User: The target is the DUF1540 domain-containing protein from Nocardia ignorata: MAGLVFKCTVSDCSYNHDGCHAYAINVADNNGSADCGTFIPLSIKGGLDTVTSMVGACQRADCLHNRHLECAASDTHVGPGEGEHTARCLTYSAR

The starting antibody Fv, numbered sequentially along each chain, is: VH: QVQLVQSGAEVKKPGSSVKVSCKASGGTFSRYVLSWVRQAPGQGLEWMGGIFPLRGSTNYAQKFQGRVTITADESTSTAYMELSSLRSEDTAVYYCARLAPGRKRALDIWGQGTMVTVSS VL: DIQMTQSPSTLSASVGDRVTITCRASRDIEEYVAWYQQKPGKAPKLLIYLASRLQSGVPSRFSGSGSGTEFTLTISSLQPDDFATYYCQQRYINSPFTFGGGTKVEIK

Predicted structure:
Amino acid sequence: MAGLVFKCTVSDCSYNHDGCHAYAINVADNNGSADCGTFIPLSIKGGLDTVTSMVGACQRADCLHNRHLECAASDTHVGPGEGEHTARCLTYSAR
Amino acid sequence: QVQLVQSGAEVKKPGSSVKVSCKASGGTFSRYVLSWVRQAPGQGLEWMGGIFPLRGSTNYAQKFQGRVTITADESTSTAYMELSSLRSEDTAVYYCARLAPGRKRALDIWGQGTMVTVSS
Amino acid sequence: DIQMTQSPSTLSASVGDRVTITCRASRDIEEYVAWYQQKPGKAPKLLIYLASRLQSGVPSRFSGSGSGTEFTLTISSLQPDDFATYYCQQRYINSPFTFGGGTKVEIK
Repeated sequence: MAGLVFKCTVSDCSYNHDGCHAYAINVADNNGSADCGTFIPLSIKGGLDTVTSMVGACQRADCLHNRHLECAASDTHVGPGEGEHTARCLTYSAR
Repeated sequence: QVQLVQSGAEVKKPGSSVKVSCKASGGTFSRYVLSWVRQAPGQGLEWMGGIFPLRGSTNYAQKFQGRVTITADESTSTAYMELSSLRSEDTAVYYCARLAPGRKRALDIWGQGTMVTVSS
Repeated sequence: DIQMTQSPSTLSASVGDRVTITCRASRDIEEYVAWYQQKPGKAPKLLIYLASRLQSGVPSRFSGSGSGTEFTLTISSLQPDDFATYYCQQRYINSPFTFGGGTKVEIK
């Protein structure tokens, strides 16, 4: 399916204001973690007012949902990462 | 200002197919997540499926899997829903609607509806 | 699929009445409920999203509440324009859209 960002619970992301408003997010490999590489922790809010965000690229080729470096899951959930000022794809699932 | 305008009413025979169009104006069509929802006379709302034109991805309600095909043409900003093997119980108003932005998970803009009547 | 059980199916009320309509989800769906108003011959109109948030342009006499499995739509003082059919809807994670059966609000 479309890889829509169902919700993001990382409130200090500049793209997150009543859901993710980034055009698309990138899921990056960060030392084995599936991180949201689009995360921006600025004091201002941004993004596109009319967008339903999606996973545009996924570097975690080992994820069950990864198809051609894109996300085949219908919905994705982004939450706090392990480190300070990090965000991760909670939908990630190793094969 | 986003609007969804649908094709006109249709009368069809059982066993045939119908293809309803939904033309979007305003905004960026490829970014819309569009759904098709039908309503039989005097009945409630029933989701049939949806499309995300940017990805070319679709999903269908299990009830309609195998009979419904949803497509999009980005050059004309138009989505289509085709329902095959029509029966009298497919008589309904068919709506297209847009998924609201963000995480609202609601349908904020609706087409005017297309009446499809299936009769002998 | 997640079932939405809406009650009552029909409600008779007078202008000025406080009207409450309920929906019960068959499983926990957090706040992912929307409410729609539909008048005969017209498309549904979004009123409330995320259980309690008012859509732009909707009068403040409409309000929503609930989370988990129990949700309500309230009209604080019914107006003539509010006689219509109301639907709840869920679209929780990895779920198809499903709608409640509707509540027709009629003049008493």

Model: Every structure and binding outcome here is a computed prediction; none comes from measurement.

User: Choose one label for VH p.Ser57Asp with VL p.Arg53Pro and p.Arg91Ser: beneficial, detrimental, or neutral.

Model: Detrimental, by a large predicted margin. In the parent sequence, VH Ser57 touches target Met1, while VL Arg53 and Arg91 form salt bridges with target Asp18 and Asp75. The mutant has no reliable pose. Removing both charge pairs may contribute, but no swap is isolated.

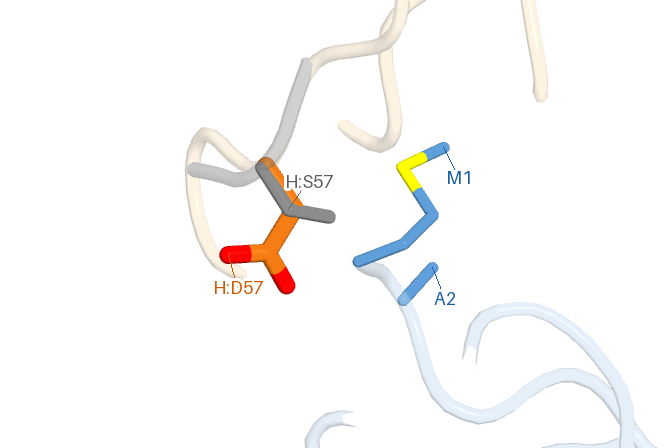
VH p.Ser57Asp overlaid on the parent pose near target Met1 and Ala2, with the old side chain gray, the new orange and the target blue. Only one of the repeated predictions is pictured each time, with dashes for its possible hydrogen bonds; the description keeps to bonds found in a majority of the models.

User: True or false: the mutant with VH p.Arg103Lys, VL p.Glu30Trp and VL p.Ile93Trp binds less tightly than the parent sequence.

Model: True, predicted binding is far weaker. VH Arg103 and VL Glu30 originally pair with target Asp18 and Lys7, and VL Ile93 rests against target Phe6 and Asp75. Lysine keeps its position positive, but the tryptophans remove a charge and add bulk, perhaps explaining the uncertain docking.

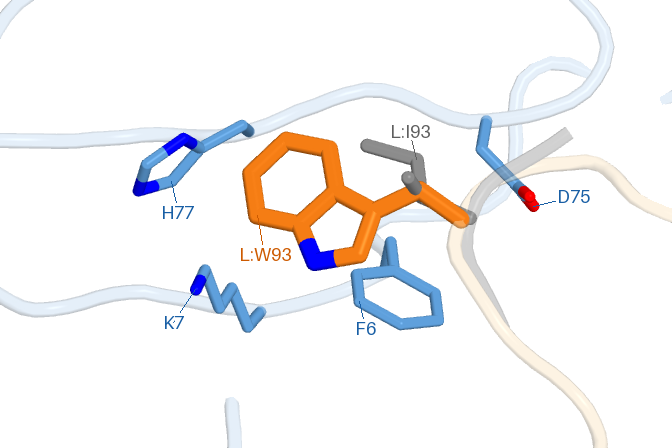
VL p.Ile93Trp on the parent pose, with target Phe6, Lys7, Asp75 and His77.

User: Does VH p.Leu54Gly with VL p.Ile93Glu improve binding?

Model: No, modelled binding is much worse, with no dependable placement. Glycine removes the side chain lying against target Met54, and glutamate would put negative charge beside target Phe6 and Asp75. Either could hurt.

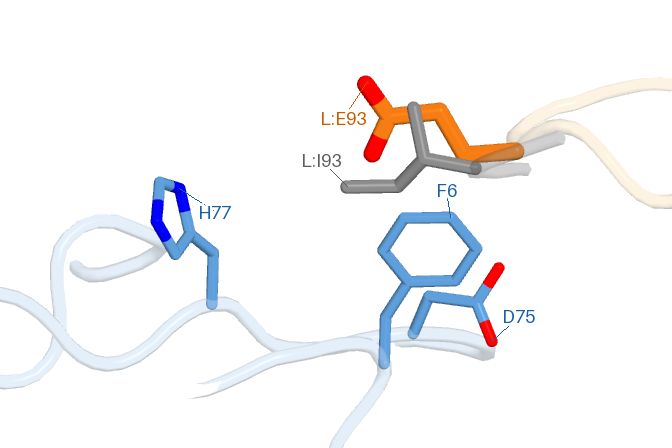
VL p.Ile93Glu on the parent pose, with target Phe6, Asp75 and His77.

User: Is VH p.Ser57Tyr beneficial, detrimental, or neutral?

Model: Strongly detrimental in the prediction. The small serine sits against target Met1, where a ring may not fit, though the mutant's pose is too uncertain to show a clash.

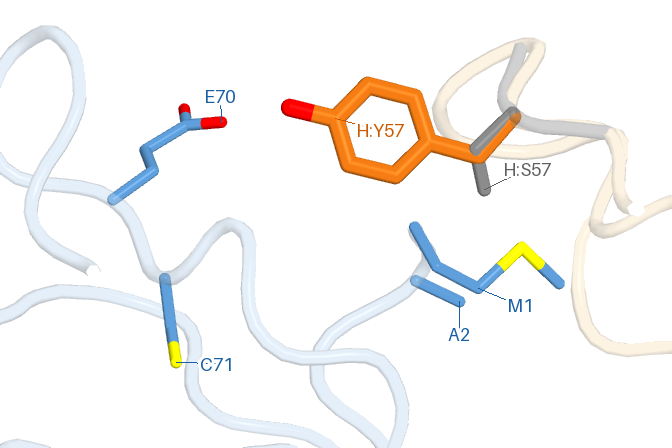
VH p.Ser57Tyr on the parent pose, near target Met1, Ala2 and Glu70.

User: True or false: VH p.Asn59Ile with VL p.Tyr49Asn and p.Tyr92Leu weakens binding.

Model: True, predicted binding falls sharply. In the parent sequence, VH Asn59 meets target Met1, VL Tyr92 meets target Phe6, and VL framework Tyr49 grazes target Asp18. All three change shape and polarity together, and no convincing complex emerges to separate their effects.

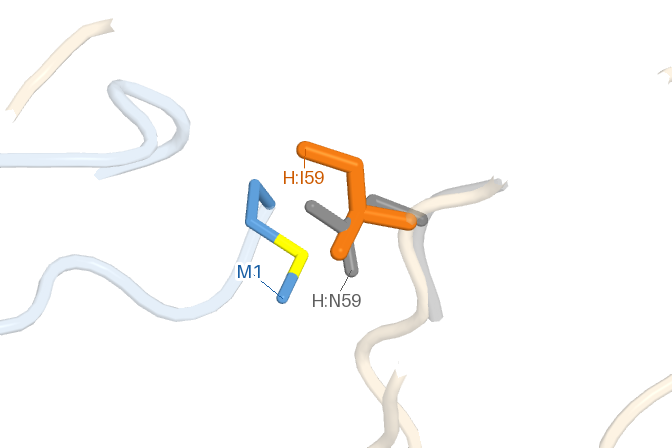
VH p.Asn59Ile on the parent pose, beside target Met1.

User: Do VL p.Tyr32Phe and p.Tyr49Phe improve binding?

Model: No, they make predicted binding worse. VL Tyr32 lies against target Phe6, and VL Tyr49 brushes target Asp18. Both rings survive, yet the pose becomes unreliable, suggesting that at least one hydroxyl matters.

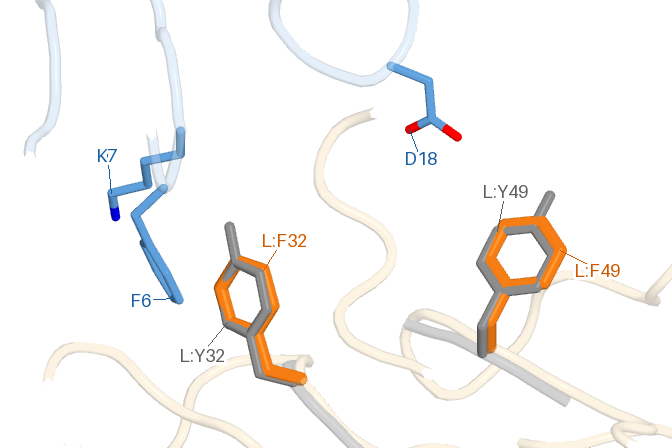
VL p.Tyr32Phe and p.Tyr49Phe, with target Phe6, Lys7 and Asp18.

User: Choose a label for VH p.Arg31Lys with p.Arg105Ala: beneficial, detrimental, or neutral.

Model: Beneficial in the prediction, so this becomes the parent sequence. VH Lys31, in CDR-H1, keeps arginine's contact with target Tyr23, adds target Val51, and hydrogen-bonds to the target backbone at Tyr23 and Thr52. VH Ala105, in CDR-H3, gives up packing against target Phe6 and hydrogen bonds to the target backbone at Val5 and Phe6.

Elsewhere, VH Arg55 and Arg103 gain contact with target Ala2 and Lys7, respectively, and VL Tyr49 hydrogen-bonds to target Asp18. VH Gly102 loses its backbone bond to target Val51, and VL Tyr92 its packing against target Phe6. The slimmer lysine may fit better, but neither swap can take sole credit.

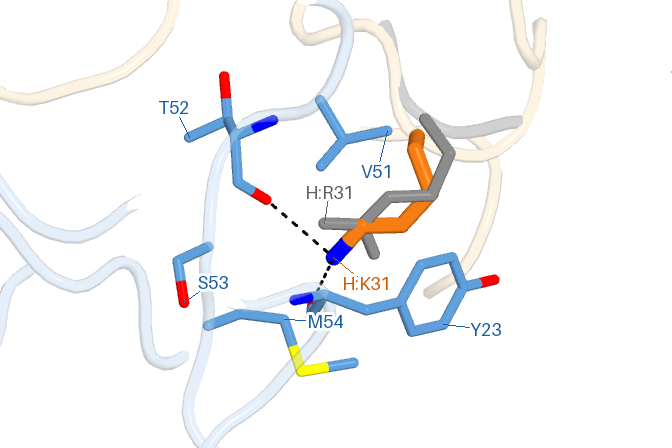
VH p.Arg31Lys, with target Tyr23, Val51 and Thr52.

User: True or false: adding only VH p.Asn59Ile weakens binding.

Model: True, modelled binding is far weaker and the pose unresolved. VH Asn59 has no consistent target contact in this parent sequence, so the contacts don't explain the loss.

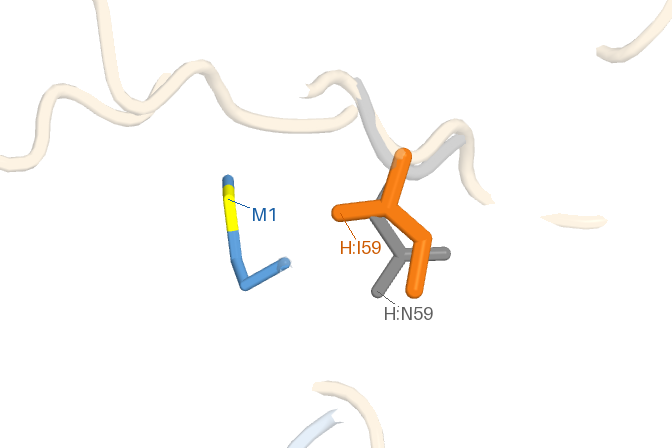
VH p.Asn59Ile overlaid on the parent pose, near target Met1.

User: Does VL p.Asn94Ser improve binding?

Model: No, it is predicted to make binding much worse. VL Asn94, in CDR-L3, hydrogen-bonds to target Asp75 through both backbone and side chain. Serine may be too short to preserve that arrangement, though the mutant cannot be placed reliably.

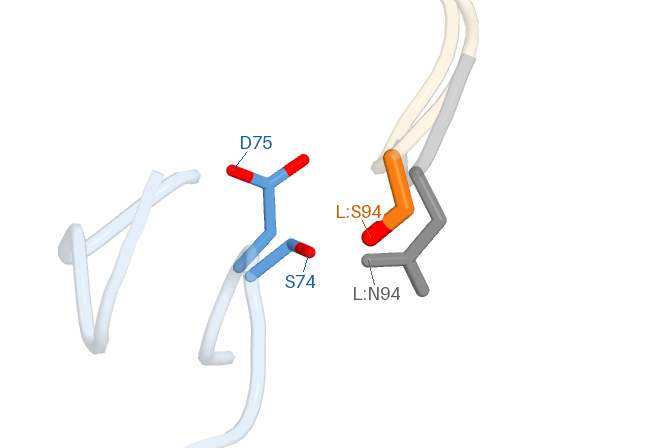
VL p.Asn94Ser on the parent pose, with target Ser74 and Asp75.

User: Is VH p.Arg55Tyr with VL p.Arg91His and p.Asn94Arg beneficial, detrimental, or neutral?

Model: Severely detrimental, as computed. VH Arg55 pairs with target Glu70 and hydrogen-bonds to the target backbone at Ala2, Val55 and Cys71, a network tyrosine is unlikely to reproduce. VL Arg91 and Asn94 both hold target Asp75. Disrupting either site could account for the mutant's unsettled pose.

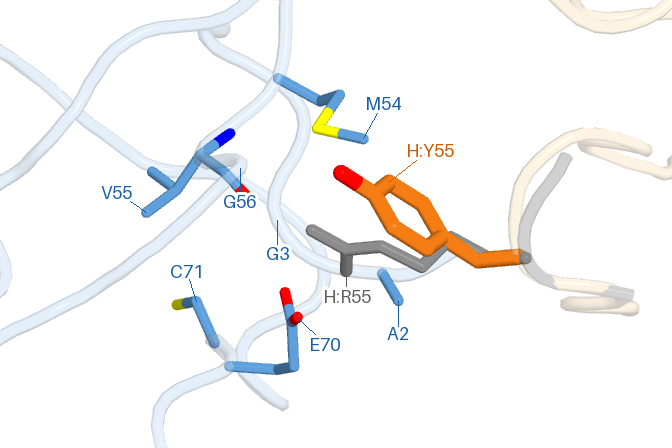
VH p.Arg55Tyr on the parent pose, with target Ala2, Val55, Glu70 and Cys71.

User: True or false: the mutant with VH p.Gly50Phe, VH p.Pro101Tyr and VL p.Leu50Met binds less tightly.

Model: True, far less tightly in the prediction, with no trustworthy pose. VH Pro101 originally nestles against target Asp49, Thr50 and Val51, VH Gly50 has no stable contact, and VL Leu50 skims target Asp18. Replacing proline and glycine with large aromatics might distort the loops.

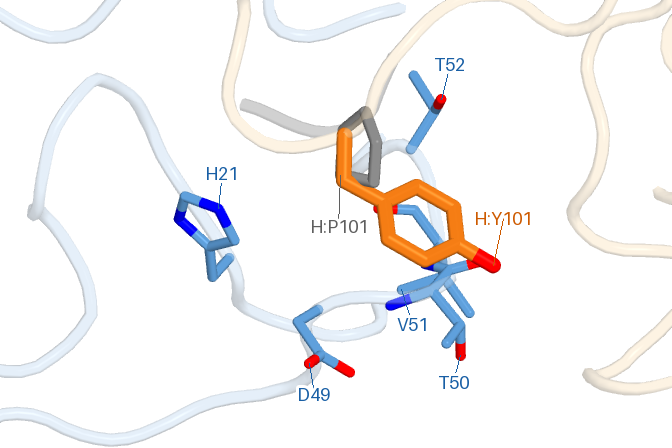
VH p.Pro101Tyr on the parent pose, with target Asp49, Thr50 and Val51.

User: Does VH p.Gly27His improve binding?

Model: No, expected binding is much worse, and docking is uncertain. The faint contact between VH Gly27 and target Thr50 explains little; CDR-H1 may need glycine's backbone freedom.

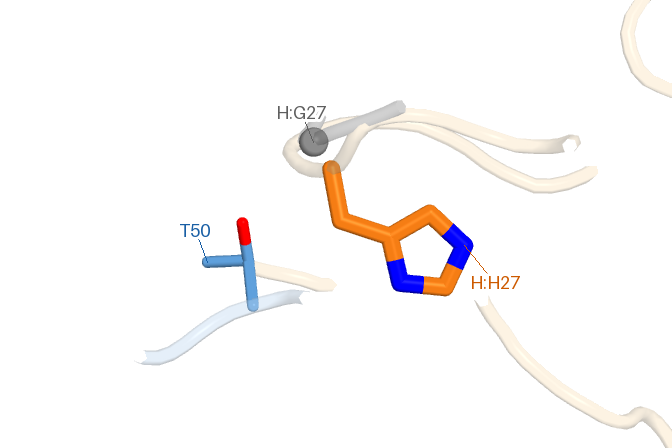
VH p.Gly27His on the parent pose, beside target Thr50.

User: Pick a label for VL p.Ile93Pro: beneficial, detrimental, or neutral.

Model: Detrimental, with a large predicted loss and no clear pose. Proline may sacrifice isoleucine's packing against target Phe6 and Asp75, or bend the loop carrying VL Asn94.

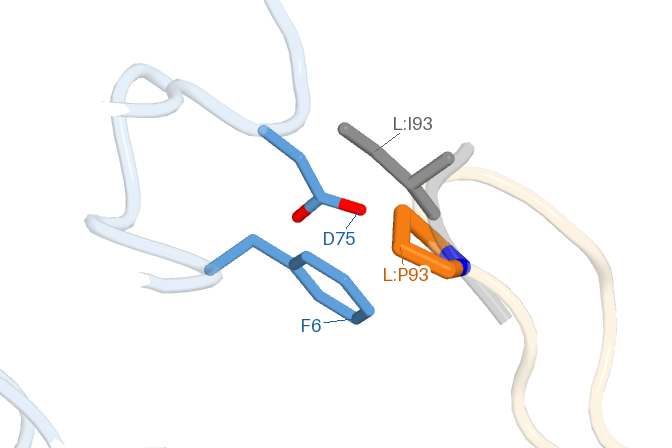
VL p.Ile93Pro on the parent pose, with target Phe6 and Asp75.

User: True or false: VH p.Phe52Met with VL p.Leu50Arg and p.Tyr92Gly weakens binding.

Model: False; it is predicted to bind more tightly and becomes the parent sequence. VL Arg50 turns a glancing contact with target Asp18 into a salt bridge. VH Met52 keeps phenylalanine's contact with target Met54 but loses target Leu4. VL Gly92, like the tyrosine, only grazes target Phe6, which VL Arg91 now leans against. The new charge pair is a plausible cause, though it is not tested alone.

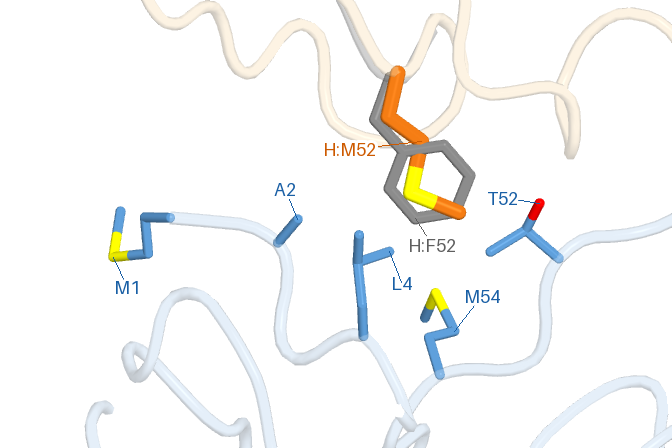
VH p.Phe52Met, with target Leu4, Thr52 and Met54.

User: Does VH p.Leu54Phe improve binding?

Model: Yes, predicted binding improves, and the swap is kept. Both side chains reach from CDR-H2 to target Met54, but an aromatic face may suit the methionine sulfur better. VH Tyr32 and Met52 gain packing against target Thr50 and Thr52, respectively, while VL Tyr49 loses packing against target Asp18 but keeps its hydrogen bond.

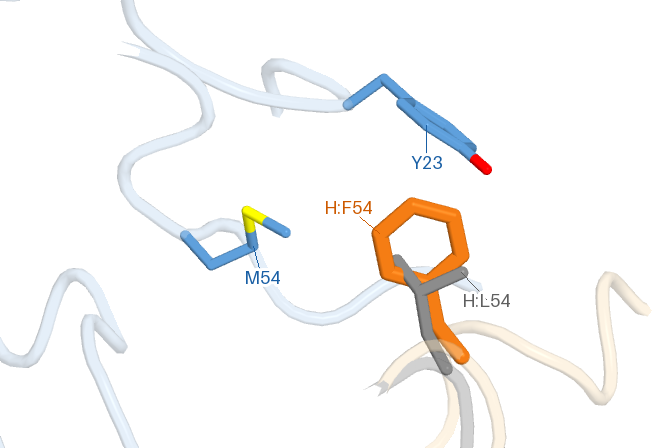
VH p.Leu54Phe, with target Tyr23 and Met54.

User: Which design is best overall?

Model: The one carrying VH p.Arg31Lys, p.Phe52Met, p.Leu54Phe and p.Arg105Ala, plus VL p.Leu50Arg and p.Tyr92Gly. Its interface is confidently modelled, and its predicted binding is far better than the starting design's.

Its sequence is: VH: QVQLVQSGAEVKKPGSSVKVSCKASGGTFSKYVLSWVRQAPGQGLEWMGGIMPFRGSTNYAQKFQGRVTITADESTSTAYMELSSLRSEDTAVYYCARLAPGRKAALDIWGQGTMVTVSS VL: DIQMTQSPSTLSASVGDRVTITCRASRDIEEYVAWYQQKPGKAPKLLIYRASRLQSGVPSRFSGSGSGTEFTLTISSLQPDDFATYYCQQRGINSPFTFGGGTKVEIK

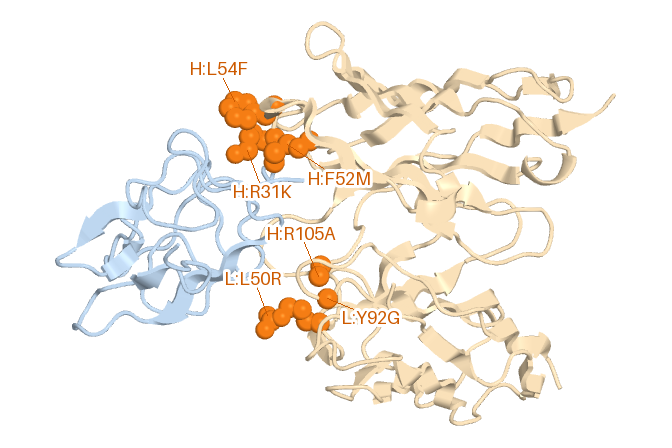
The final complex, with the target pale blue, the binder pale orange and the changed side chains as orange spheres.

User: What does this target want from a binder?

Model: The predictions favor complementary charges: arginines at VH 55, VL 50 and VL 91 facing target Glu70, Asp18 and Asp75, and VL Glu30 facing target Lys7. They favor hydrophobic packing, with VH Phe54 on target Met54, VH Pro101 by target Thr50, and VL Tyr32 and Ile93 around target Phe6. Hydrogen bonds come from VH Lys31, VL Tyr49 and VL Asn94. Several of these preferences rest on grouped swaps.

Single swaps argue against bulky rings at VH 27 or 57, isoleucine at VH 59, proline at VL 93 and serine at VL 94, so even a position with little target contact may not be free to change.